# Shaping a minibinder against a helical surface of SecA

The starting design is a 66-residue minibinder that lays its third strand and first helix against a largely helical portion of SecA, the bacterial preprotein translocase subunit.

Starting design: MNDNDYKLSVFVDKDGSRVEIHASKNGNFFYAKAKSLKESVRKLKRMFRLLGLPVPKQLLELEKKL

Target sequence: MIGTVLKKVIGSKNERDLKKLQPLVACINDLEAEVNKLKDHQLQAKTPEFKERIERGEPLDEILPEAFAVVRETSRRVLGERHFDAQLIGGIVLHKGKIAEMKTGEGKTLASTLPAYINALK

Structure prediction before any mutation:
């Protein structure tokens, strides 16, 4: 009984924190069709575009949904692995410097490519 | 600036069926996996190139040994 109550309370807080990320996940997903259509050279060209926007002072959080969409498509083409919503959330959490709790090393591994790319843009 | 902070790590599945390679920097990493180290390196190289990022010199040096 006590273990059940504690799990509910802890799960509730985590669920509320995760719900705050859903609009960002939706933005990333809304970009998928457009990014899927890009040729390889157009996909590659996103990185210097993002770097220029950062140099001009665009906040990184404004670029983040486009950047994550680019990583997801690159991962799909190169690895045959598409980020699920949970992995996008994991990437956002890792980007914010928090501990991401994920089920498997494979999911955590794929999620890590997202903040790795953001850091490479800076 | 020094972009060779990437540390390469190689992982092999318990049954030897897959080889995974990571290029790590500041606790986050790019990765690839394939049935051989040579193919994993080739995929990771492609990952950097398709992202429009320079391929780490450590990865190019490892490729030469394969």
């Amino acid at each position: 009984m006590i273990g059940t109550v504690l799990k509910k309370v802890i799960g509730s807080k985590n669920e509320r924190d995760l719900k705050k990320l859903q609009p960002l996940v939706a933005c990333i997903n809304d970009l998928e069709a457009e990014v899927n259509k890009l040729k390889d050279h157009q996909l590659q060209a996103k990185t210097p575009e993002f770097k220029e926007r950062i140099e001009r002072g665009e906040p990184l959080d404004e670029i983040l949904p486009e950047a994550f969409a680019v990583v997801r498509e690159t991962s799909r083409r190169v690895l045959g692995e598409r980020h699920f919503d949970a992995q996008l959330i994991g990437g956002i959490v890792l980007h914010k410097g928090k501990i991401a709790e994920m089920k498997t090393g494979e999911g955590k591994t794929l999620a890590s490519t997202l903040p790795a790319y953001i850091n490479a843009l800076k | 600036m020094n972009d060779n902070d990437y540390k390469l790590s190689v992982f092999v599945d318990k049954d030897g069926s897959r080889v995974e390679i990571h290029a790590s920097k500041n606790g986050n990493f790019f990765y690839a996996k394939a049935k051989s180290l040579k193919e994993s390196v080739r995929k990771l190289k492609r990952m950097f190139r398709l992202l429009g990022l320079p391929v780490p010199k450590q990865l190019l040096e490892l490729e030469k040994k394969l």

Along the binder's strand, Asn28, Phe29, Phe30 and Tyr31 follow the target helix spanning Thr109 to Tyr117, while the binder's Tyr31 and Lys33 reach target Glu81. From the binder's helix, Met47, Leu50 and Leu51 gather around target Thr74. Just beyond, binder Leu53 rests on target Tyr117 and Ala120.

All structures and binding effects described here come from computation rather than measurement. Each trial modifies the incumbent, the best design so far, and is compared with it.

## The strands and the neighboring helix

What does H22R+N28Y+R49E do to the starting design? Computed binding goes up, and this becomes the incumbent. Binder Tyr28 keeps the asparagine's contacts with target Pro115 and Ala116, and also reaches target Leu94, packing against it and hydrogen bonding to its backbone. Binder positions 22 and 49 interact much as before. Binder Arg46 trades a hydrogen bond to the backbone of target Arg77 for a salt bridge with target Asp40, while binder Lys33 loses its bridge to target Glu81. Tyrosine's longer reach is a plausible contributor, though the three substitutions cannot be separated.

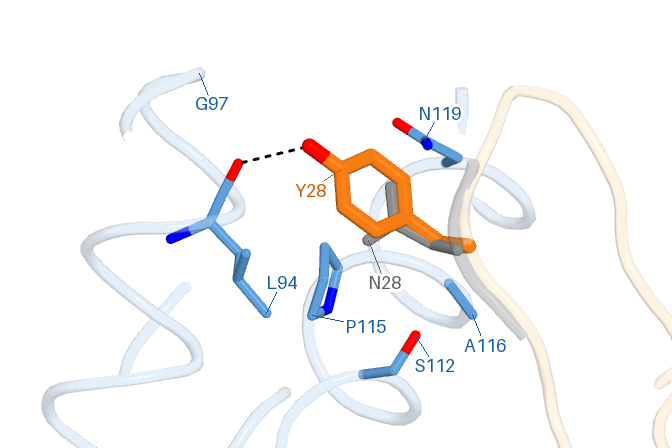
N28Y beside target Leu94, Pro115 and Ala116, with the old side chain in gray, the new one in orange and target residues in blue. These views use one predicted model apiece and draw its polar contacts as dashes; the discussion ignores those that don't recur across predictions.

How does E20Q+R46L fare? It is predicted to be neutral, so the incumbent stays. Binder Leu46 cannot form the salt bridge with target Asp40, but it still lies against target Val78. On the binder's second strand, position 20 only grazes target Thr109 either way. The Asp40 bridge appears dispensable, as charge pairs competing with water often are.

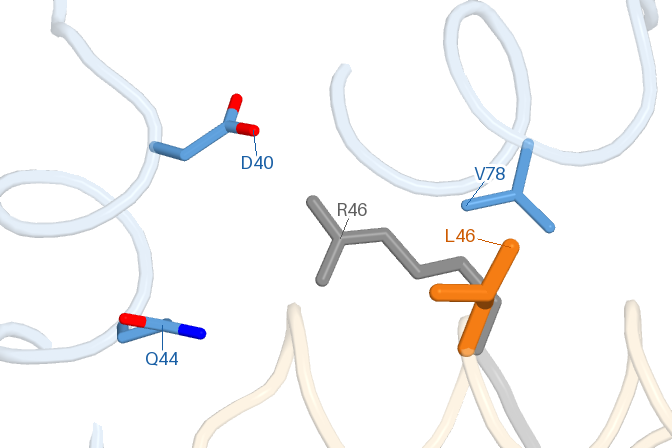
R46L with target Asp40, Gln44 and Val78.

What happens with E20Y+R22Y+A32P? The design ranks lower and is set aside. Neither new tyrosine finds a lasting partner on the target. Binder Tyr31 loses its packing with target Leu79 and its hydrogen bond to target Glu81, and binder Met47 leaves target Ser75. Proline lacks a backbone NH and fits poorly in most strands, so it may disturb the adjacent Tyr31, although the new tyrosines could also contribute.

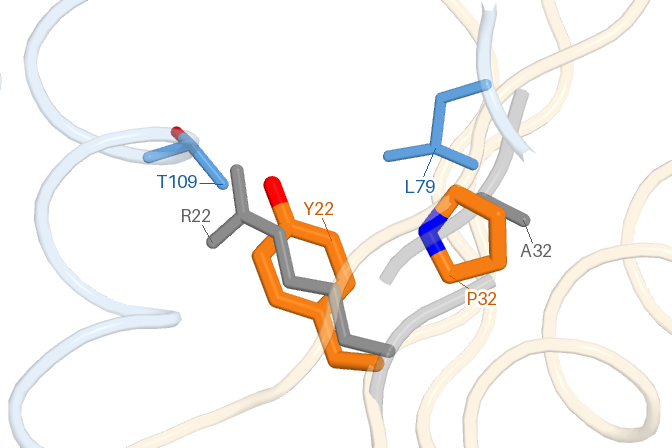
R22Y and A32P near target Leu79 and Thr109.

Where does F29Y+R46F+L50Q land? It ranks far lower, despite making new hydrogen bonds. Binder Tyr29 bonds to target Thr109, and binder Gln50 to target Gln44 and the Asp40 backbone. However, position 50 loses contact with target Leu43 and Arg77, the Asp40 salt bridge disappears, and binder Glu49 gives up its backbone hydrogen bond to target Gln44. Since losing that bridge is tolerated in E20Q+R46L, suspicion falls on replacing a well-packed leucine with a polar amide that is costly to take out of water.

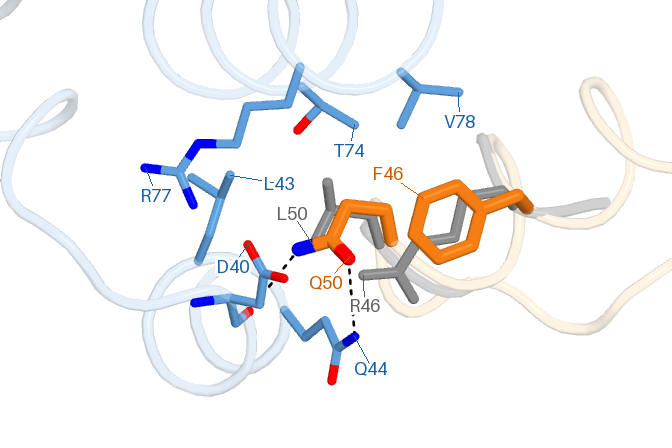
L50Q and R46F among target Asp40, Leu43, Gln44, Thr74, Arg77 and Val78.

## The first helix and the loop after it

Does E20K+L53M change the picture? Computed binding holds about level, and the pair is not kept. Binder Met53 covers target Tyr117 and Ala120 as leucine does, suggesting that either hydrophobic side chain suits this patch. Binder Lys20 makes no persistent contact. The bridge from binder Lys33 to target Glu81 returns without evident benefit.

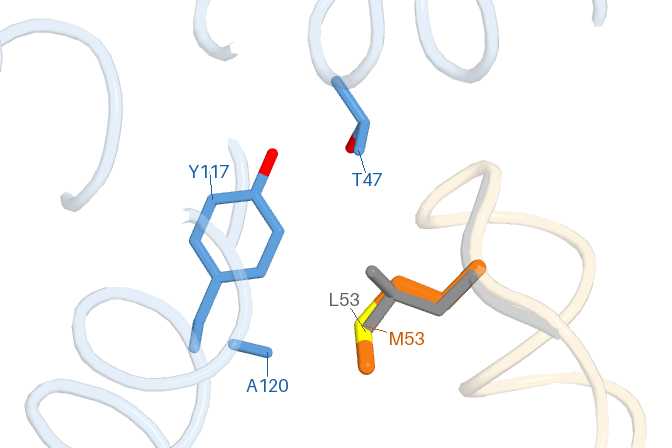
L53M beside target Thr47, Tyr117 and Ala120.

What about M47F+L60E? The predicted effect is neutral, leaving the incumbent in place. Binder Phe47 meets the same target residues as methionine, namely Thr74, Ser75, Val78 and Leu79, so there seems to be room for a ring. Binder Arg46 loses its hold on target Asp40 and Val78, while Glu60, in the binder's second helix, stays out of the interface.

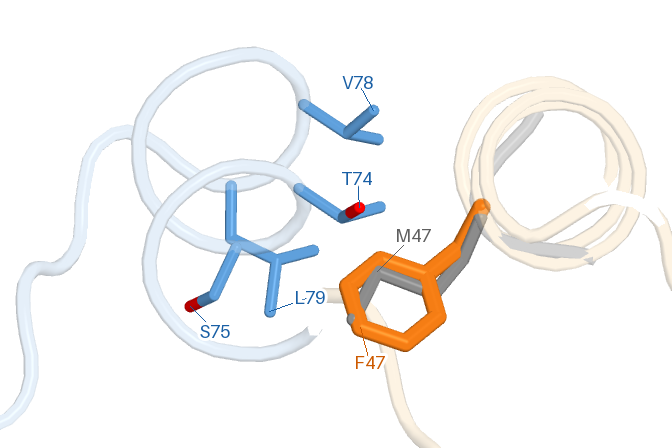
M47F against target Thr74, Ser75, Val78 and Leu79.

## Around the target's Leu79 and Glu81

How does A32G+K33R compare? It is predicted to boost binding, and both substitutions are carried forward. Going into this trial, binder Lys33 pairs with target Glu106. Arginine, with its broad charged tip, bridges both target Glu81 and Glu106, and binder Tyr31 now packs against Glu81 too. Binder Gly32 only brushes target Leu79, as alanine does. The gain could reflect arginine's reach, a more pliable strand, or both.

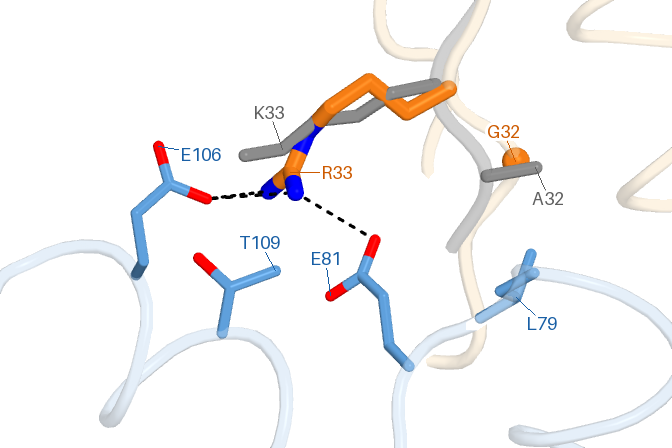
K33R and A32G with target Leu79, Glu81, Glu106 and Thr109.

What comes of I21V+S24I+K43M? It ranks about level with the incumbent and is not adopted. Binder positions 21 and 24, on the second strand, do not engage the target. In the binder's helix, Met43 adds target Val78 to the lysine's contact with Leu79. Binder Phe30 gains target Thr113, while binder Tyr31 stops packing against target Glu81. These small exchanges may simply cancel.

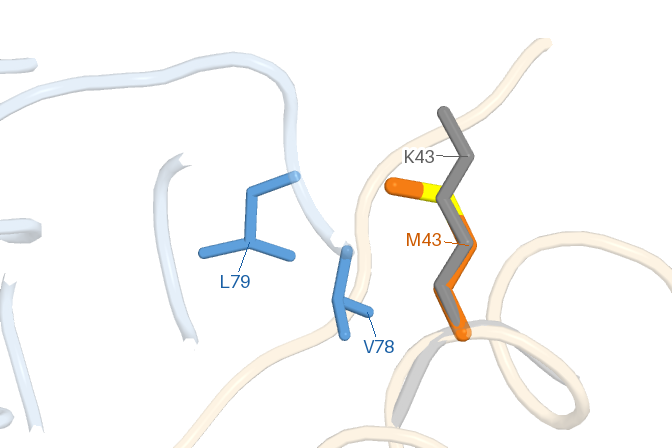
K43M beside target Val78 and Leu79.

And what if the combination is R18E+K25A+K43M? This too is predicted to be neutral, so the incumbent stands. Binder positions 18 and 25 have no regular target partner, and Met43 here simply retains target Leu79. Binder Leu50 gains packing with target Gln44, binder Met47 loses target Ser75, and target Glu81 loses both its packing with binder Tyr31 and its bridge to binder Arg33. That bridge therefore seems not to be essential.

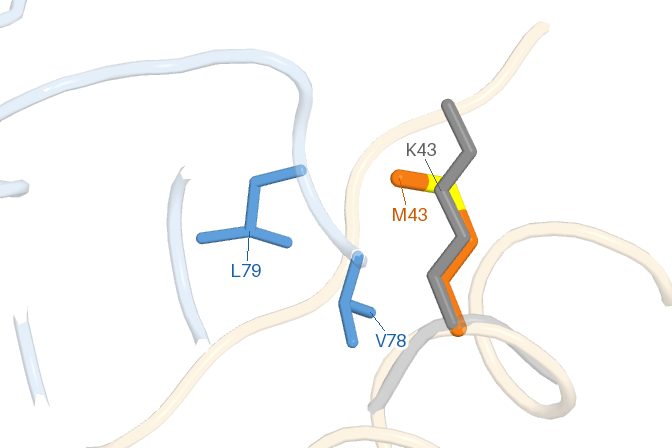
K43M in this combination, with target Val78 and Leu79.

## From the helix tip to the third strand

What is the effect of L51Y+L53D? Computed binding goes down sharply. Binder Tyr51 retains leucine's contacts, but binder Asp53 abandons target Tyr117 and Ala120 for a salt bridge with the target's Lys51. Packing is also lost between binder Leu50 and target Val78, and between binder Tyr31 and target Glu81. A charge pair is probably poor compensation for uncovering a hydrophobic patch, though the bulkier tyrosine may share the blame.

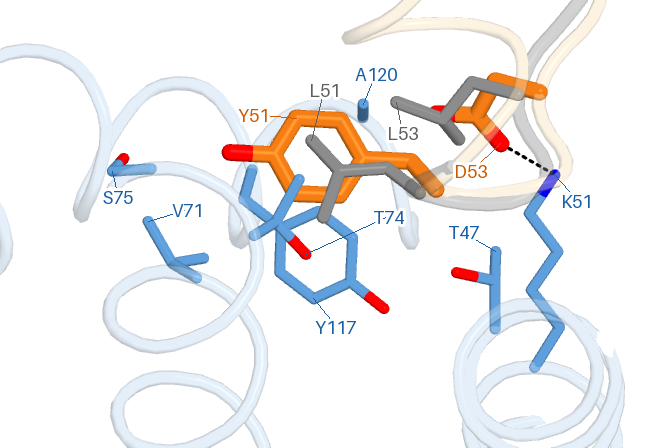
L51Y and L53D near target Thr47, Lys51, Val71, Thr74, Tyr117 and Ala120.

How does the interface respond to E20K+M47L+L51M? The set is predicted to be deleterious. Binder Leu47 keeps target Thr74 and Val78 but misses Ser75 and Leu79, and binder Met51 loses target Val71. Binder Lys20 merely skims target Gly107. Both helix positions remain hydrophobic, which suggests that shape matters too: leucine is shorter and branched, whereas methionine is long and flexible.

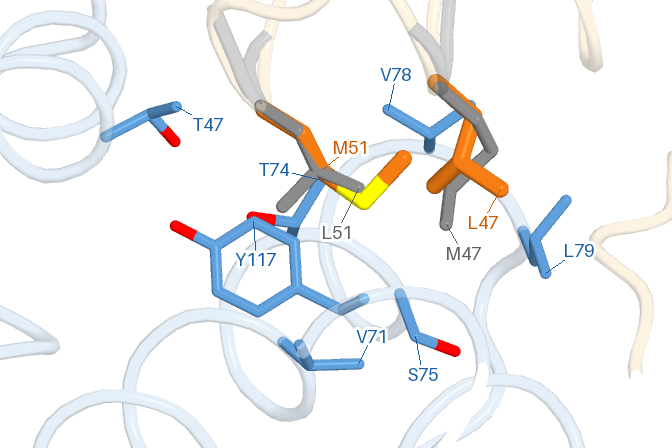
L51M and M47L with target Val71, Thr74, Ser75, Val78, Leu79 and Tyr117.

What does Y31R+L51A do? It is predicted to diminish binding greatly. Binder Arg31 forms a salt bridge with target Glu81, but sheds the tyrosine's packing with target Leu79, Leu110 and Thr113, and binder Arg33 loses its own Glu81 bridge. Binder Ala51 keeps the backbone hydrogen bond to target Thr47 yet no longer reaches target Val71 or Thr74. Thinner nonpolar packing at both sites is the likely cause, and the incumbent remains the design that introduced A32G+K33R.

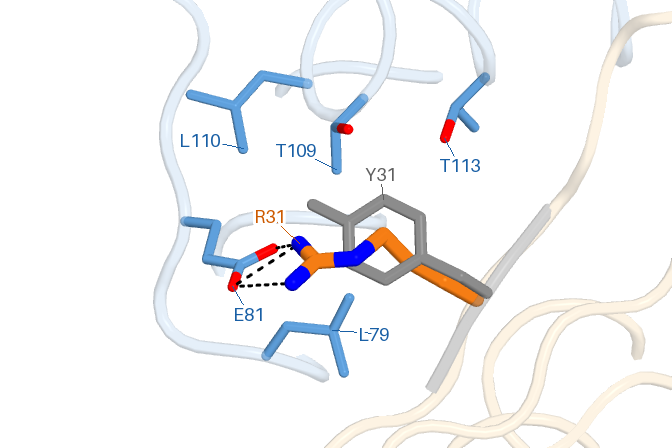
Y31R among target Leu79, Glu81, Thr109, Leu110 and Thr113.

## The amino terminus and the strands

Where does D3A+K25A rank? It ranks higher and becomes the incumbent. Neither binder position, one in the opening loop and one on the second strand, holds a target contact before or after. The new packing comes from binder Met1, which settles against target Asn119 and Ala120. Removing the charges may let the terminus shift, but the contacts do not show how, or which substitution matters.

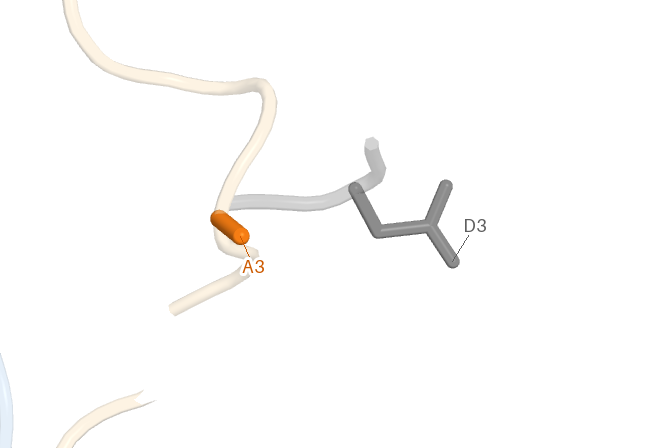
D3A, with the old binder laid onto the new pose and no target residue near enough to draw.

What follows from L8I+F29P? Computed binding is essentially unchanged, and the pair is left behind. Position 8, on the binder's first strand, is outside the interface. Binder Pro29 still rests on target Ser112, but loses the backbone hydrogen bond to it and the packing with target Thr109. The contacts leave this tolerance unexplained, although it hints that position 29 bears little of the load.

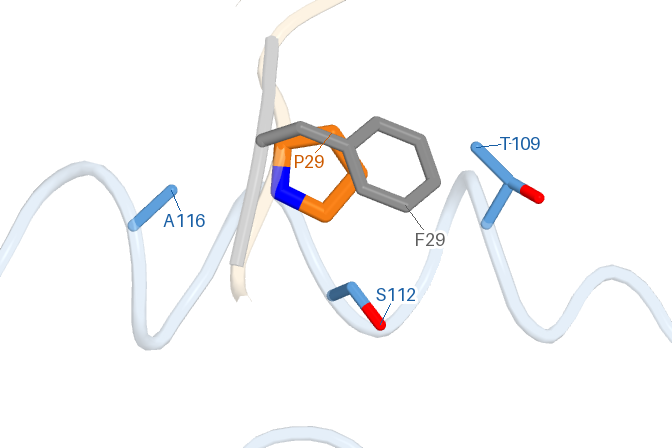
F29P beside target Thr109, Ser112 and Ala116.

How does Y28W+Y31R+L51T turn out? It is predicted to be strongly deleterious. Binder Trp28 preserves the tyrosine's packing but not its hydrogen bond to the backbone of target Leu94. Binder Arg31 is left with just a salt bridge to target Glu81, which binder Arg33 again loses, and the small, polar Thr51 misses target Val71. Both trials with Y31R rank far lower, but both also shrink binder Leu51, so the cost cannot be assigned to either position.

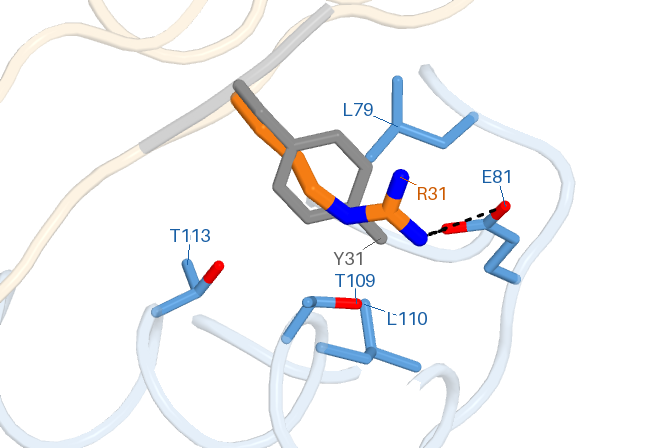
Y31R in this combination, with target Leu79, Glu81, Thr109, Leu110 and Thr113.

## Around the binder's Met47

What happens with R22I+M47A+L53S? The design ranks far lower, and the prediction cannot place the binder reliably on the target. Individual contacts therefore cannot be interpreted. In the incumbent, Met47 and Leu53 cover separate nonpolar patches, so trimming both plausibly removes too much packing. An effect of binder Ile22 cannot be excluded.

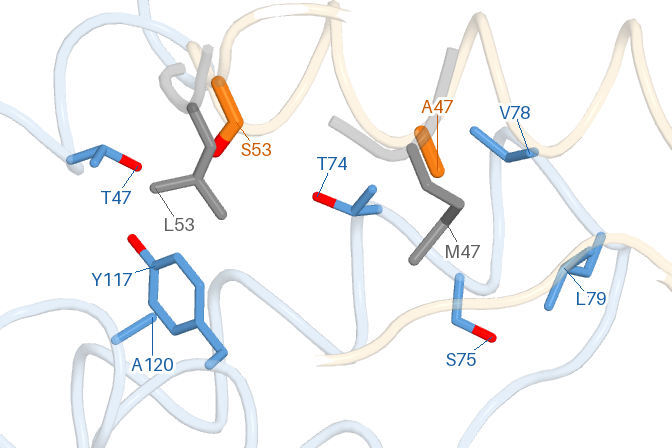
M47A and L53S shown with target Thr74, Ser75, Val78, Leu79, Tyr117 and Ala120.

What does F29A+K43R+M47L bring? Computed binding goes down. Binder Ala29 retains only the backbone hydrogen bond to target Ser112, and binder Arg43 makes glancing contact with target Val78 and Leu79. Binder Leu47 once more misses target Ser75 and Leu79. The same loss in two lower-ranking designs suggests that leucine fits this site poorly, though neither trial isolates it.

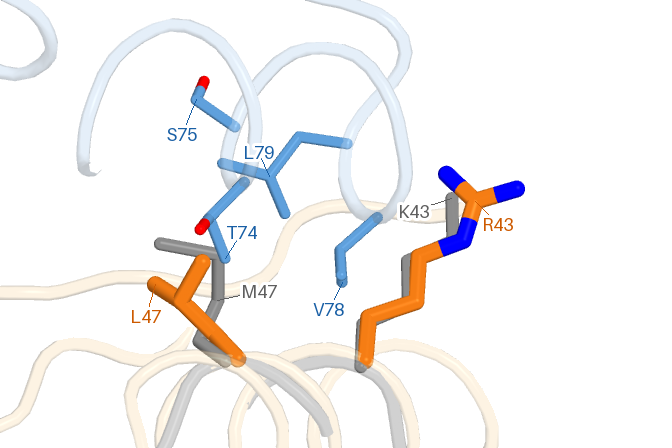
M47L and K43R near target Thr74, Ser75, Val78 and Leu79.

## The whole interface

The best design overall is the incumbent from the D3A+K25A trial. It carries D3A+H22R+K25A+N28Y+A32G+K33R+R49E, ranks far higher than the start, and has a confidently predicted interface.

Final design: MNANDYKLSVFVDKDGSRVEIRASANGYFFYGRAKSLKESVRKLKRMFELLGLPVPKQLLELEKKL

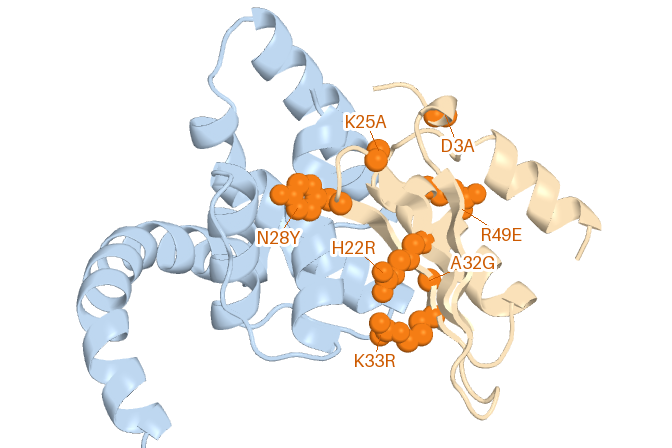
The final complex, with the target in pale blue, the binder in pale orange and side chains that differ from the start as orange spheres.

The predictions favor a binder that preserves its hydrophobic center, though the evidence for each position comes from combined substitutions. In and just after the binder's helix, that means methionine or phenylalanine at 47, leucines at 50 and 51, and leucine or methionine at 53. On its strand, they favor Tyr31, whose ring meets target Leu79 and Leu110 while its hydroxyl reaches target Glu81.

Around that center, the favored design has Tyr28 bonding to the backbone of target Leu94, Phe30 against target Ala116 and Tyr117, Arg33 beside target Glu81, and Met1 on target Asn119 and Ala120. Binder positions 29, 43 and 46 appear more forgiving. The predictions argue against proline at binder position 32, shorter side chains at 47, and small or polar residues at 50, 51 and 53. Above all, they disfavor giving up central hydrophobic packing in exchange for a new hydrogen bond or salt bridge.